The surface covered here is a mixed one: an N-terminal strand and its loops, one face of a helix, and a proline-rich C-terminal tail, with greasy patches broken up by a few charged side chains. It belongs to a WGR domain-containing protein from Allochromatium humboldtianum, and the binder is an antibody Fv with a heavy chain (HC) and a light chain (LC). Every structure and every ranking below is computed; nothing has been tested at the bench. Residues are numbered sequentially along each chain, not by an antibody scheme.

The target sequence is: MFRWIHPTKRRYYIASPIQDLFGDWALVVCWGGLDSHLGGTRTVWAASVSEIERQIAAISRRRQRHGYVEAPARPLS

The starting Fv is: VH: QVQLVQSGAELKKPGSSVKVSCKASGYTFTDYVMNWVKQAPGQGLEWIGRIFAKSGITHYNQDFKDKATLTVDKSTNTAYMELSSLRSEDTAVYYCARDTGSVRFDWGQGTLVTVSS VL: DIQMTQSPSTLSASVGDRVTITCKASENINNDLSWYQQKPGKAPKLLIYGASSLQTGVPSRFSGSGSGTDFTLTISSLQPDDFATYYCGQYFIYPLTFGQGTKVEVK

A model of the two together, with the target as the first chain:
């Protein structure tokens, strides 16, 4: 699980790679406010783990351009 | 039983490099993140960076981005930290630390790197 | 980066004393704070995580409290084994950052 936080706006963005029973890859993306129940989720399918890694890198660059910083993974609450 | 066994103390000259090893046992190496931490003599703790053992994806403290290089060898369950262009300020004990989730660290015993002319 | 300000830097105490160490974060870190104990020549040892959760095997005389920016480590009755240096560390965002340490020494 990969996690980004906007520390002043107190928002989060999470990307979690998953692999189904057939070996197919997907990226589950979640976002919202740290102090809110509001947010969204999206599933993005991928052909390989390499594609998942490329998607994570792209998400990281975009989130950082928007003032997010990388954060250690932790359980959702 | 989790163990992180680091390589022995190093005495280095300025301008050289050093590669510290951290051999892991007692857990599935590729399931966890490995961190590296610096402690200069009589000083506090500085986080250097972390590496995902499965993918090799790294994140560095900006203060160490041009100093440290983190790698793993999955075949030997070993993490490495290389320090380049050594200076006297790099004299410290360096720790590897496994993140067991929620940044709960299991620490190696530390490796003293001494840089002297 | 999140600055962690720990106080006091040095604390002189006797066995049986109640010891309190404080840690202040420069930004709201929720409860993503750990406390570590370190003895000379040894690696740090995790005591408290999540600001208040006691790590397995750590004596119950250790407790942690606080959230947001202000955090406290308390030793209810200091034992001989507790003379050491203590660090707080935040794990809300990278880079991970630590307080400068509090040395608890014999009075």
């Amino acid at each position: 699980m990969f996690r980004w936080i906007h520390p002043t706006k107190r928002r989060y963005y999470i990307a979690s790679p998953i692999q189904d029973l057939f070996g197919d890859w997907a990226l589950v993306v979640c976002w919202g406010g740290l102090d809110s129940h509001l947010g969204g989720t999206r599933t993005v399918w991928a052909a390989s783990v390499s594609e998942i890694e490329r998607q994570i890198a792209a998400i990281s660059r975009r989130r950082q351009r928007h003032g997010y910083v990388e954060a250690p993974a932790r359980p959702l609450s | 039983q989790v163990q992180l066994v680091q390589s022995g103390a190093e005495l280095k000259k300025p301008g050289s490099s050093v590669k510290v090893s951290c051999k892991a046992s007692g857990y599935t190496f590729t399931d966890y993140v490995m961190n590296w931490v610096k402690q200069a003599p009589g000083q506090g703790l500085e986080w250097i960076g972390r590496i995902f053992a499965k993918s090799g994806i790294t994140h560095y403290n900006q203060d160490f981005k041009d100093k440290a290089t983190l790698t793993v060898d999955k075949s030997t369950n070993t993490a490495y930290m290389e320090l380049s262009s050594l200076r006297s300020e790099d004299t410290a004990v360096y720790y590897c630390a496994r993140d067991t989730g929620s940044v709960r660290f299991d620490w190696g015993q530390g490796t003293l790197v001494t840089v002297s002319s | 980066d999140i600055q962690m300000t720990q106080s006091p830097s040095t604390l002189s105490a006797s066995v049986g004393d109640r010891v309190t160490i404080t840690c202040k974060a420069s930004e709201n870190i929720n409860n993503d704070l750990s406390w570590y104990q370190q003895k000379p020549g040894k690696a740090p040892k995790l005591l408290i995580y999540g600001a208040s959760s006691l790590q397995t095997g750590v004596p119950s005389r250790f407790s942690g409290s606080g959230s947001g920016t202000d955090f406290t480590l308390t030793i209810s009755s200091l034992q001989p084994d507790d003379f050491a240096t203590y660090y707080c560390g935040q794990y809300f965002i990278y880079p991970l950052t630590f307080g400068q340490g509090t040395k608890v020494e014999v009075k």

In the starting model, HC Arg50 forms a salt bridge with target Glu70, and HC His59 hydrogen-bonds to the same residue. HC Phe52 and Ile57 cover target Phe2, while HC Val103 meets Pro72. On the light chain, Asn28 and Asn30 contact target Arg10, Asp32 pairs with Arg74, Phe92 and Ile93 cover Ile5, and Tyr94 lies along Glu70, Ala71 and Pro72. Each mutant below is built on the running best and compared with it.

The first mutant is LC p.Asn30Tyr, in CDR-L1, where Asn30 hydrogen-bonds to target Arg10. The replacement brings a predicted gain and becomes the running best. Tyr30 keeps the hydrogen bond and also lies against Arg10, probably because its larger aromatic side chain offers more surface than Asn does.

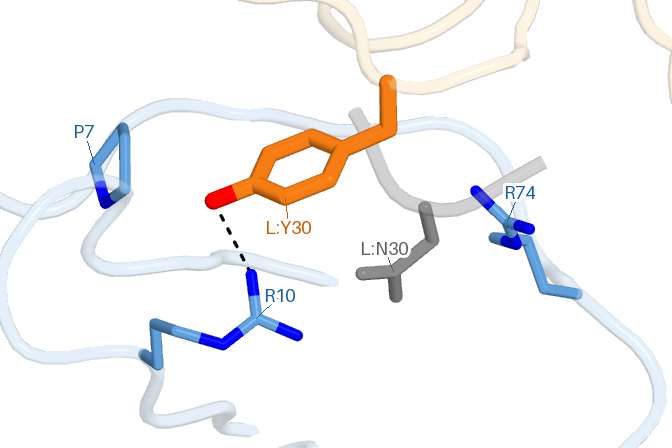
LC p.Asn30Tyr beside target Pro7, Arg10 and Arg74, with the old side chain in gray, the new one in orange and the target in blue. Throughout, dashed lines are the polar contacts of just the one model drawn; a bond that most other predictions lack is treated as absent in the text.

Next comes LC p.Ile93Phe, in CDR-L3. Ile93 sits in a greasy spot against target Ile5 and Val69. A large predicted loss follows, and Ile93 stays. The model no longer places the binder with confidence, so there are no new contacts to read; the bulkier Phe may simply not fit here.

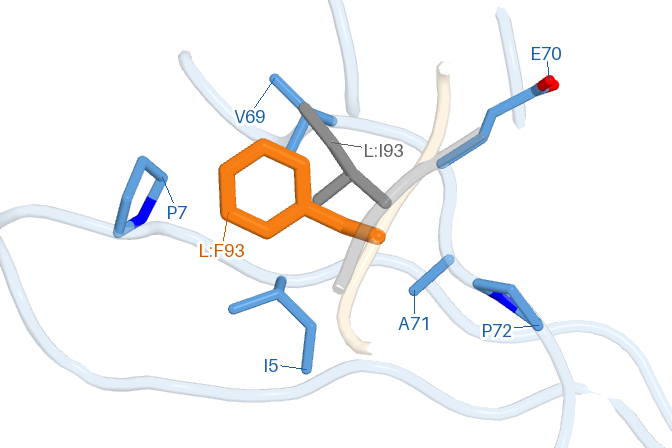
LC p.Ile93Phe near target Ile5, Pro7, Val69 and the Glu70 to Pro72 stretch.

The mutant HC p.Ile57Val/LC p.Tyr94Asn changes both chains. In the running best, HC Ile57 touches target Phe2, Pro17, Val49 and Glu53; LC Tyr94 covers Glu70, Ala71 and Pro72, and its backbone hydrogen-bonds to the backbone of Glu70. The pair is expected to reduce affinity greatly and is dropped. Without a trustworthy pose the two effects can't be separated, though Asn lacks the aromatic surface that Tyr94 lays on the tail.

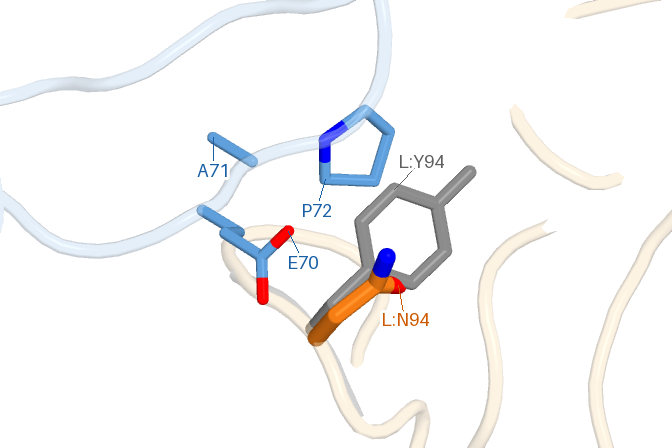
LC p.Tyr94Asn, laid onto the earlier design's pose, with target Glu70, Ala71 and Pro72.

HC p.Phe52His/LC p.Tyr94Glu again pairs the chains. HC Phe52, in CDR-H2, rests on target Phe2, and LC Tyr94 has the tail contacts just described. Here the modelled interaction gets much weaker, so neither replacement is kept. The binder's placement is again uncertain; a likely contributor is Glu94, which would bring negative charge towards target Glu70.

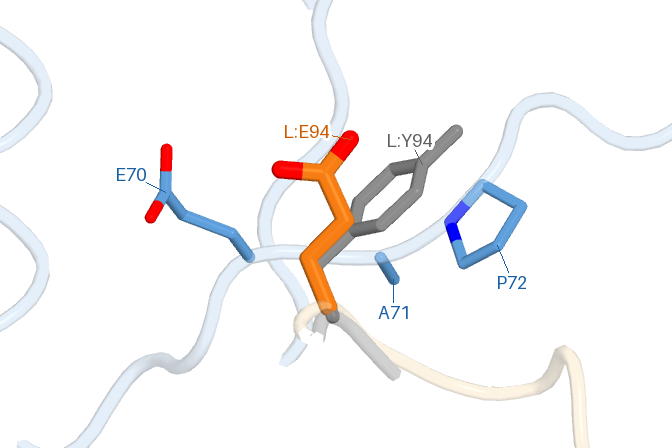
LC p.Tyr94Glu, laid onto the earlier design's pose, facing target Glu70, Ala71 and Pro72.

In LC p.Tyr91Asp/p.Tyr94Ser, both replacements fall in CDR-L3. Tyr91 makes only slight contact with target Pro72, whereas Tyr94 covers Glu70 to Pro72. The prediction is a large loss, and the running best is unchanged. No reliable pose shows what the new residues do, but the mutant gives up two aromatic side chains near a proline-containing tail, which may be costly.

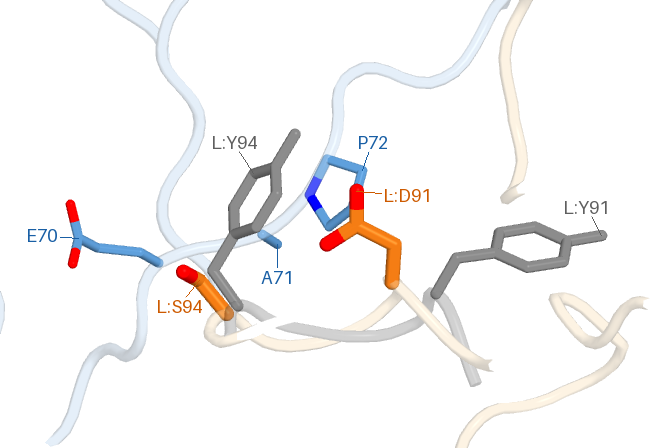
LC p.Tyr91Asp and p.Tyr94Ser, laid onto the earlier design's pose, with target Glu70, Ala71 and Pro72.

The mutant HC p.Arg50Lys/p.Val103Arg alters CDR-H2 and CDR-H3. In the running best, Arg50 no longer shows its salt bridge and only grazes target Met1 and Phe2; Val103 rests on Pro72. Together the replacements give a predicted gain and are carried forward. Lys50 forms a salt bridge with Glu70, a natural match of opposite charges, while Arg103 lightly touches Arg74. LC Tyr30 also picks up Leu34 and a hydrogen bond to Asp35. How much each replacement contributes is unknown.

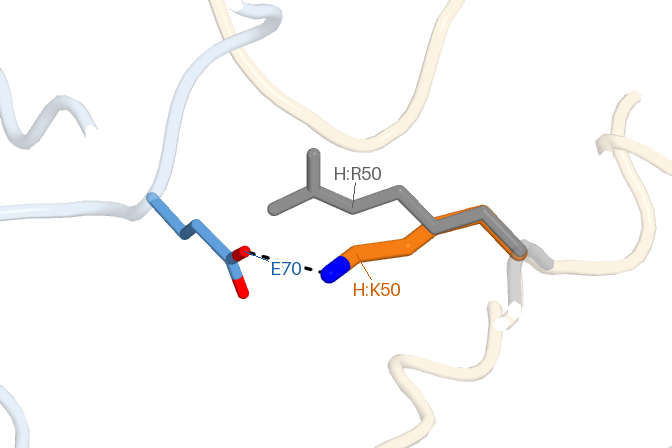
HC p.Arg50Lys opposite target Glu70, with the old binder laid onto the new pose.

With LC p.Asp32Arg/p.Tyr94Leu, the first replacement is at a residue that forms a salt bridge with target Arg74, and the second is at the Tyr covering Glu70, Ala71 and Pro72. The modelled interaction becomes far weaker, and both original residues remain. The pose is unclear, but Arg32 would set positive charge against Arg74 where there had been attraction.

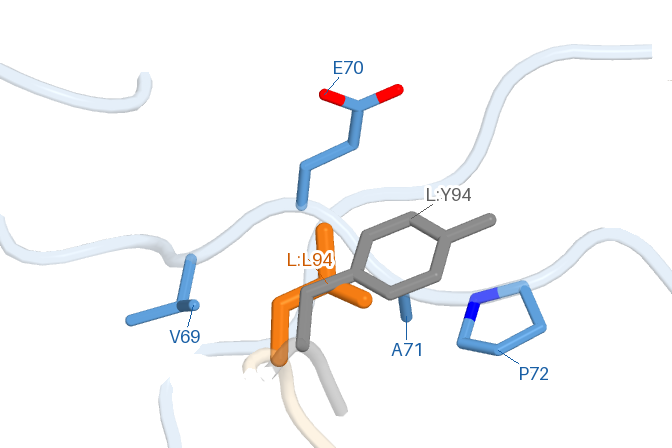
LC p.Tyr94Leu, laid onto the earlier design's pose, with target Val69, Glu70, Ala71 and Pro72.

HC p.Arg103Val/LC p.Tyr30Asn puts the starting residues back at two positions. Arg103 lightly touches target Arg74; Tyr30 reaches Leu34 and Asp35, with a hydrogen bond to Asp35. Reverting both is expected to reduce affinity by a wide margin, so the running best holds. Val103 returns to Pro72 and Asn30 to its hydrogen bond with Arg10, but HC Phe52 loses Phe2. Losing the larger side chains may matter, though the pair doesn't show which loss counts more.

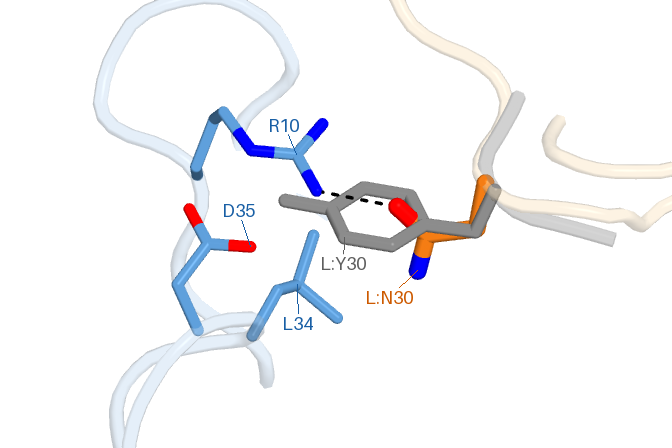
LC p.Tyr30Asn near target Arg10, Leu34 and Asp35.

HC p.Ser55Leu/p.Gly101Tyr replaces two small residues. Ser55 just reaches target Glu53, and Gly101 brushes Ala73, Arg74 and Pro75. The pair yields a predicted gain and joins the running best. Leu55 now rests on Pro17 and Tyr101 on Ala73, while HC Lys54 meets Trp25 and HC Ile57 meets Glu53. LC Tyr30 gives up Leu34 and Asp35 in exchange. The added nonpolar surface plausibly helps, without showing which replacement does more.

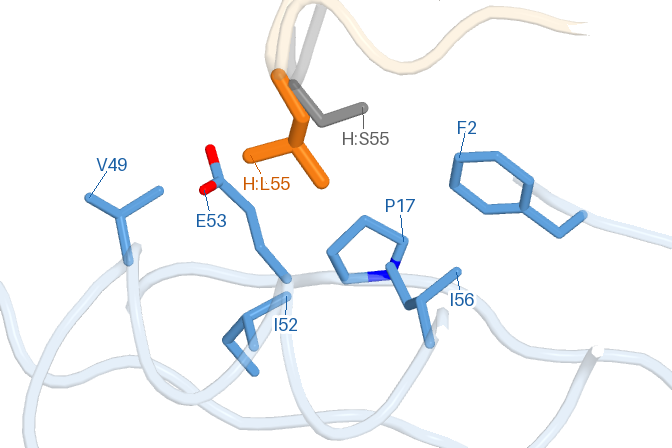
HC p.Ser55Leu among target Phe2, Pro17, Val49, Ile52, Glu53 and Ile56, with the old binder laid onto the new pose.

A single replacement follows in CDR-H3: HC p.Tyr101Met, where Tyr101 lies on target Ala73. The prediction barely moves, and Tyr101 is retained. Met101 covers Ala73 as well, which suggests that a sizeable, largely nonpolar side chain is enough here and that the ring isn't essential.

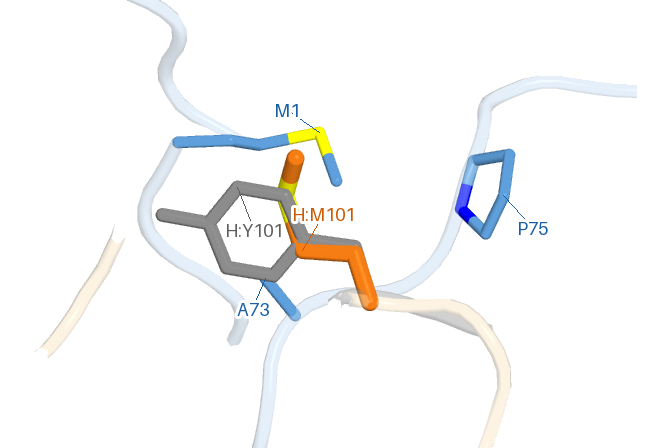
HC p.Tyr101Met with target Met1, Ala73 and Pro75.

LC p.Tyr91Arg/p.Ile93Thr returns to CDR-L3. Tyr91 skims target Pro72 and Arg74, and Ile93 sits against Ile5 and Val69. A large predicted loss results, and the mutant is set aside. Arg91 gains firmer contact with Pro72 and Thr93 still touches both of its partners, so the contacts alone don't account for the drop. Thr is more polar than Ile, a possible disadvantage in a greasy spot.

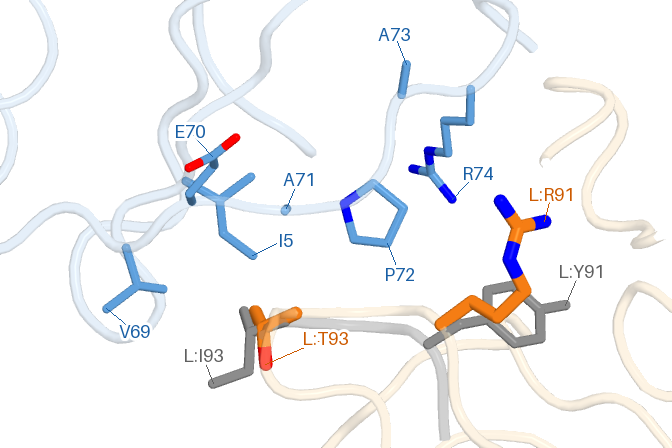
LC p.Tyr91Arg and p.Ile93Thr along target Ile5 and the stretch from Val69 to Arg74.

In HC p.Val33Asp/LC p.Phe92Trp, HC Val33 has no steady contact with the target, while LC Phe92 covers target Ile5 and Pro7. The modelled interaction gets stronger, and both replacements are carried forward. Trp92 keeps its two partners and adds Leu34, as a larger aromatic side chain might; Asp33 makes only faint contact with Met1 and Ala73. Trp92 has the clearer contact story, but its share of the gain isn't isolated.

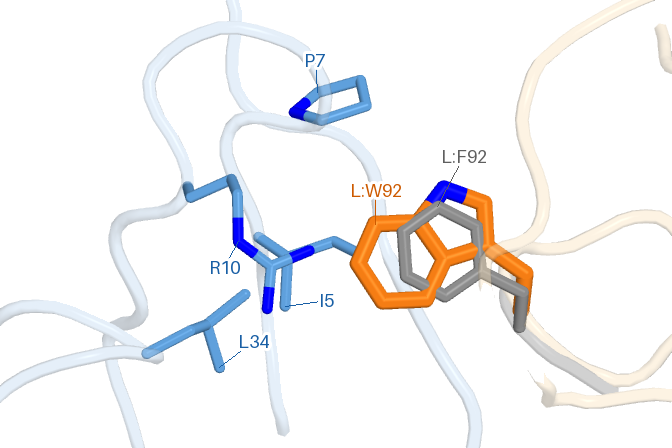
LC p.Phe92Trp over target Ile5, Pro7, Arg10 and Leu34.

LC p.Tyr94Leu now appears alone, at the residue that covers target Glu70, Ala71 and Pro72 and holds Glu70 through its backbone. By itself it is expected to reduce affinity greatly, so Tyr94 stays. Leu94 keeps every one of those contacts, backbone hydrogen bond included, so the contact list doesn't explain the fall. The loss of the aromatic ring is the plainest suspect.

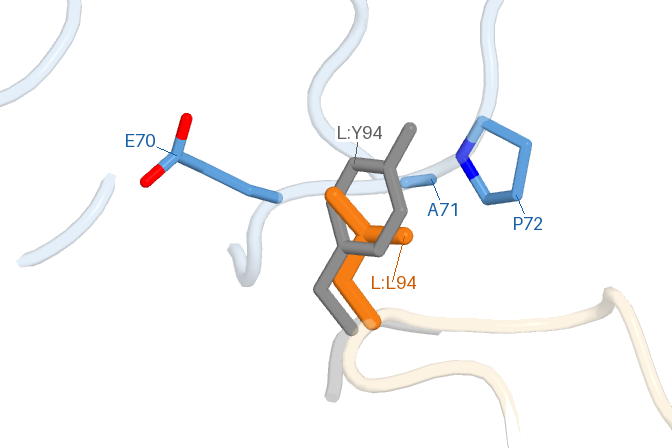
LC p.Tyr94Leu on target Glu70, Ala71 and Pro72.

HC p.Arg103Leu tests one position in CDR-H3. Arg103 lies against target Arg74 despite their like charges. The outcome is a large predicted loss, and Arg103 is kept. Leu103 finds no steady partner on the target, and HC Phe52 loses Pro17. The shorter Leu may not extend far enough to replace the contact with Arg74.

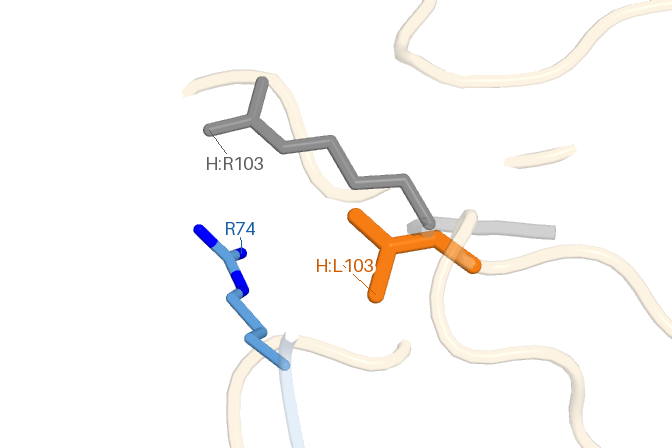
HC p.Arg103Leu near target Arg74.

The mutant HC p.His59Tyr/LC p.Tyr94Arg changes two neighbors of target Glu70: His59 hydrogen-bonds to it and rests on it, and Tyr94 covers it along with Ala71 and Pro72. The modelled interaction weakens greatly, and the running best stands. Tyr59 keeps contact but not the hydrogen bond; Arg94 adds a salt bridge to Glu70 but loses Ala71. The new charge pairing evidently doesn't make up for what the pair loses, perhaps including the aromatic ring at 94.

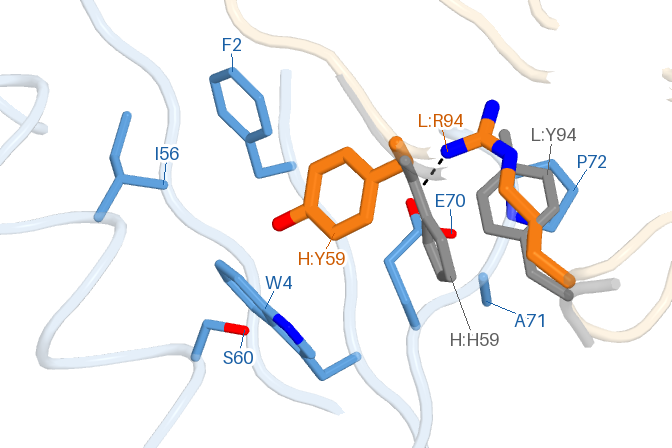
HC p.His59Tyr and LC p.Tyr94Arg around target Glu70, Ala71, Pro72 and Phe2.

HC p.Phe52Leu/p.Leu55Met reworks CDR-H2. Phe52 covers target Phe2 and Pro17, and Leu55 covers Pro17 and Trp25. A large loss is predicted, and neither replacement is adopted. Leu52 keeps Phe2 but drops Pro17, whereas Met55 even adds Val49 and Ile52. The smaller, non-aromatic side chain at 52 is a reasonable suspect, though the pair leaves this open.

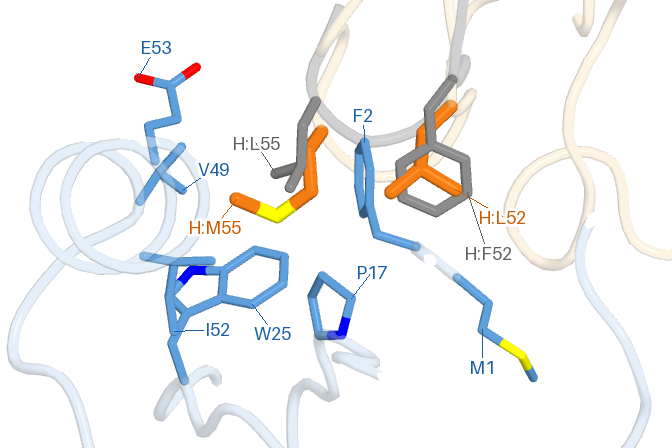
HC p.Phe52Leu and p.Leu55Met against target Phe2, Pro17, Trp25, Val49 and Ile52.

The overall best is therefore the running best from HC p.Val33Asp/LC p.Phe92Trp. It also carries HC p.Arg50Lys, p.Ser55Leu, p.Gly101Tyr and p.Val103Arg and LC p.Asn30Tyr, and it has a large predicted gain over the starting Fv.

The final sequence is: VH: QVQLVQSGAELKKPGSSVKVSCKASGYTFTDYDMNWVKQAPGQGLEWIGKIFAKLGITHYNQDFKDKATLTVDKSTNTAYMELSSLRSEDTAVYYCARDTYSRRFDWGQGTLVTVSS VL: DIQMTQSPSTLSASVGDRVTITCKASENIYNDLSWYQQKPGKAPKLLIYGASSLQTGVPSRFSGSGSGTDFTLTISSLQPDDFATYYCGQYWIYPLTFGQGTKVEVK

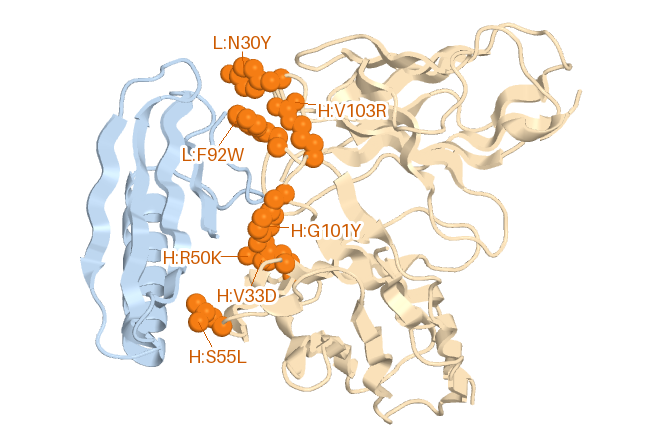
The whole final complex, with the target in pale blue, the binder in pale orange and the side chains that differ from the start as orange spheres.

For this target, the predictions favor an aromatic, nonpolar light-chain loop framed by well-placed charges. LC Tyr94 is the firmest lesson: Leu alone brings a large predicted loss, and Asn, Glu, Ser and Arg all appear in mutants that fare as badly. Keep Tyr there, over Glu70 to Pro72. LC 93 favors Ile against Ile5 and Val69; Phe alone fares badly, and Thr does so in a pair. LC 92 favors a broad aromatic, with Trp in the best design, and LC 30 favors Tyr beside Arg10.

On the heavy chain, Arg103 is worth keeping despite its closeness to Arg74, since Leu alone is predicted to cost a lot. Position 101 accepts Tyr or Met over Ala73. Phe52 over Phe2 and Pro17, and Leu55 over Pro17 and Trp25, look like sound choices, but the evidence comes from paired replacements. So does the case for Lys50 and His59 at Glu70, and for LC Asp32 opposite Arg74.

What to avoid is negative charge at LC 94 near Glu70, positive charge at LC 32 facing Arg74, and trading the ring at LC 94 for a new salt bridge. Nor is a preserved contact list a guarantee: Leu94 keeps every contact of Tyr94 and still ranks far lower.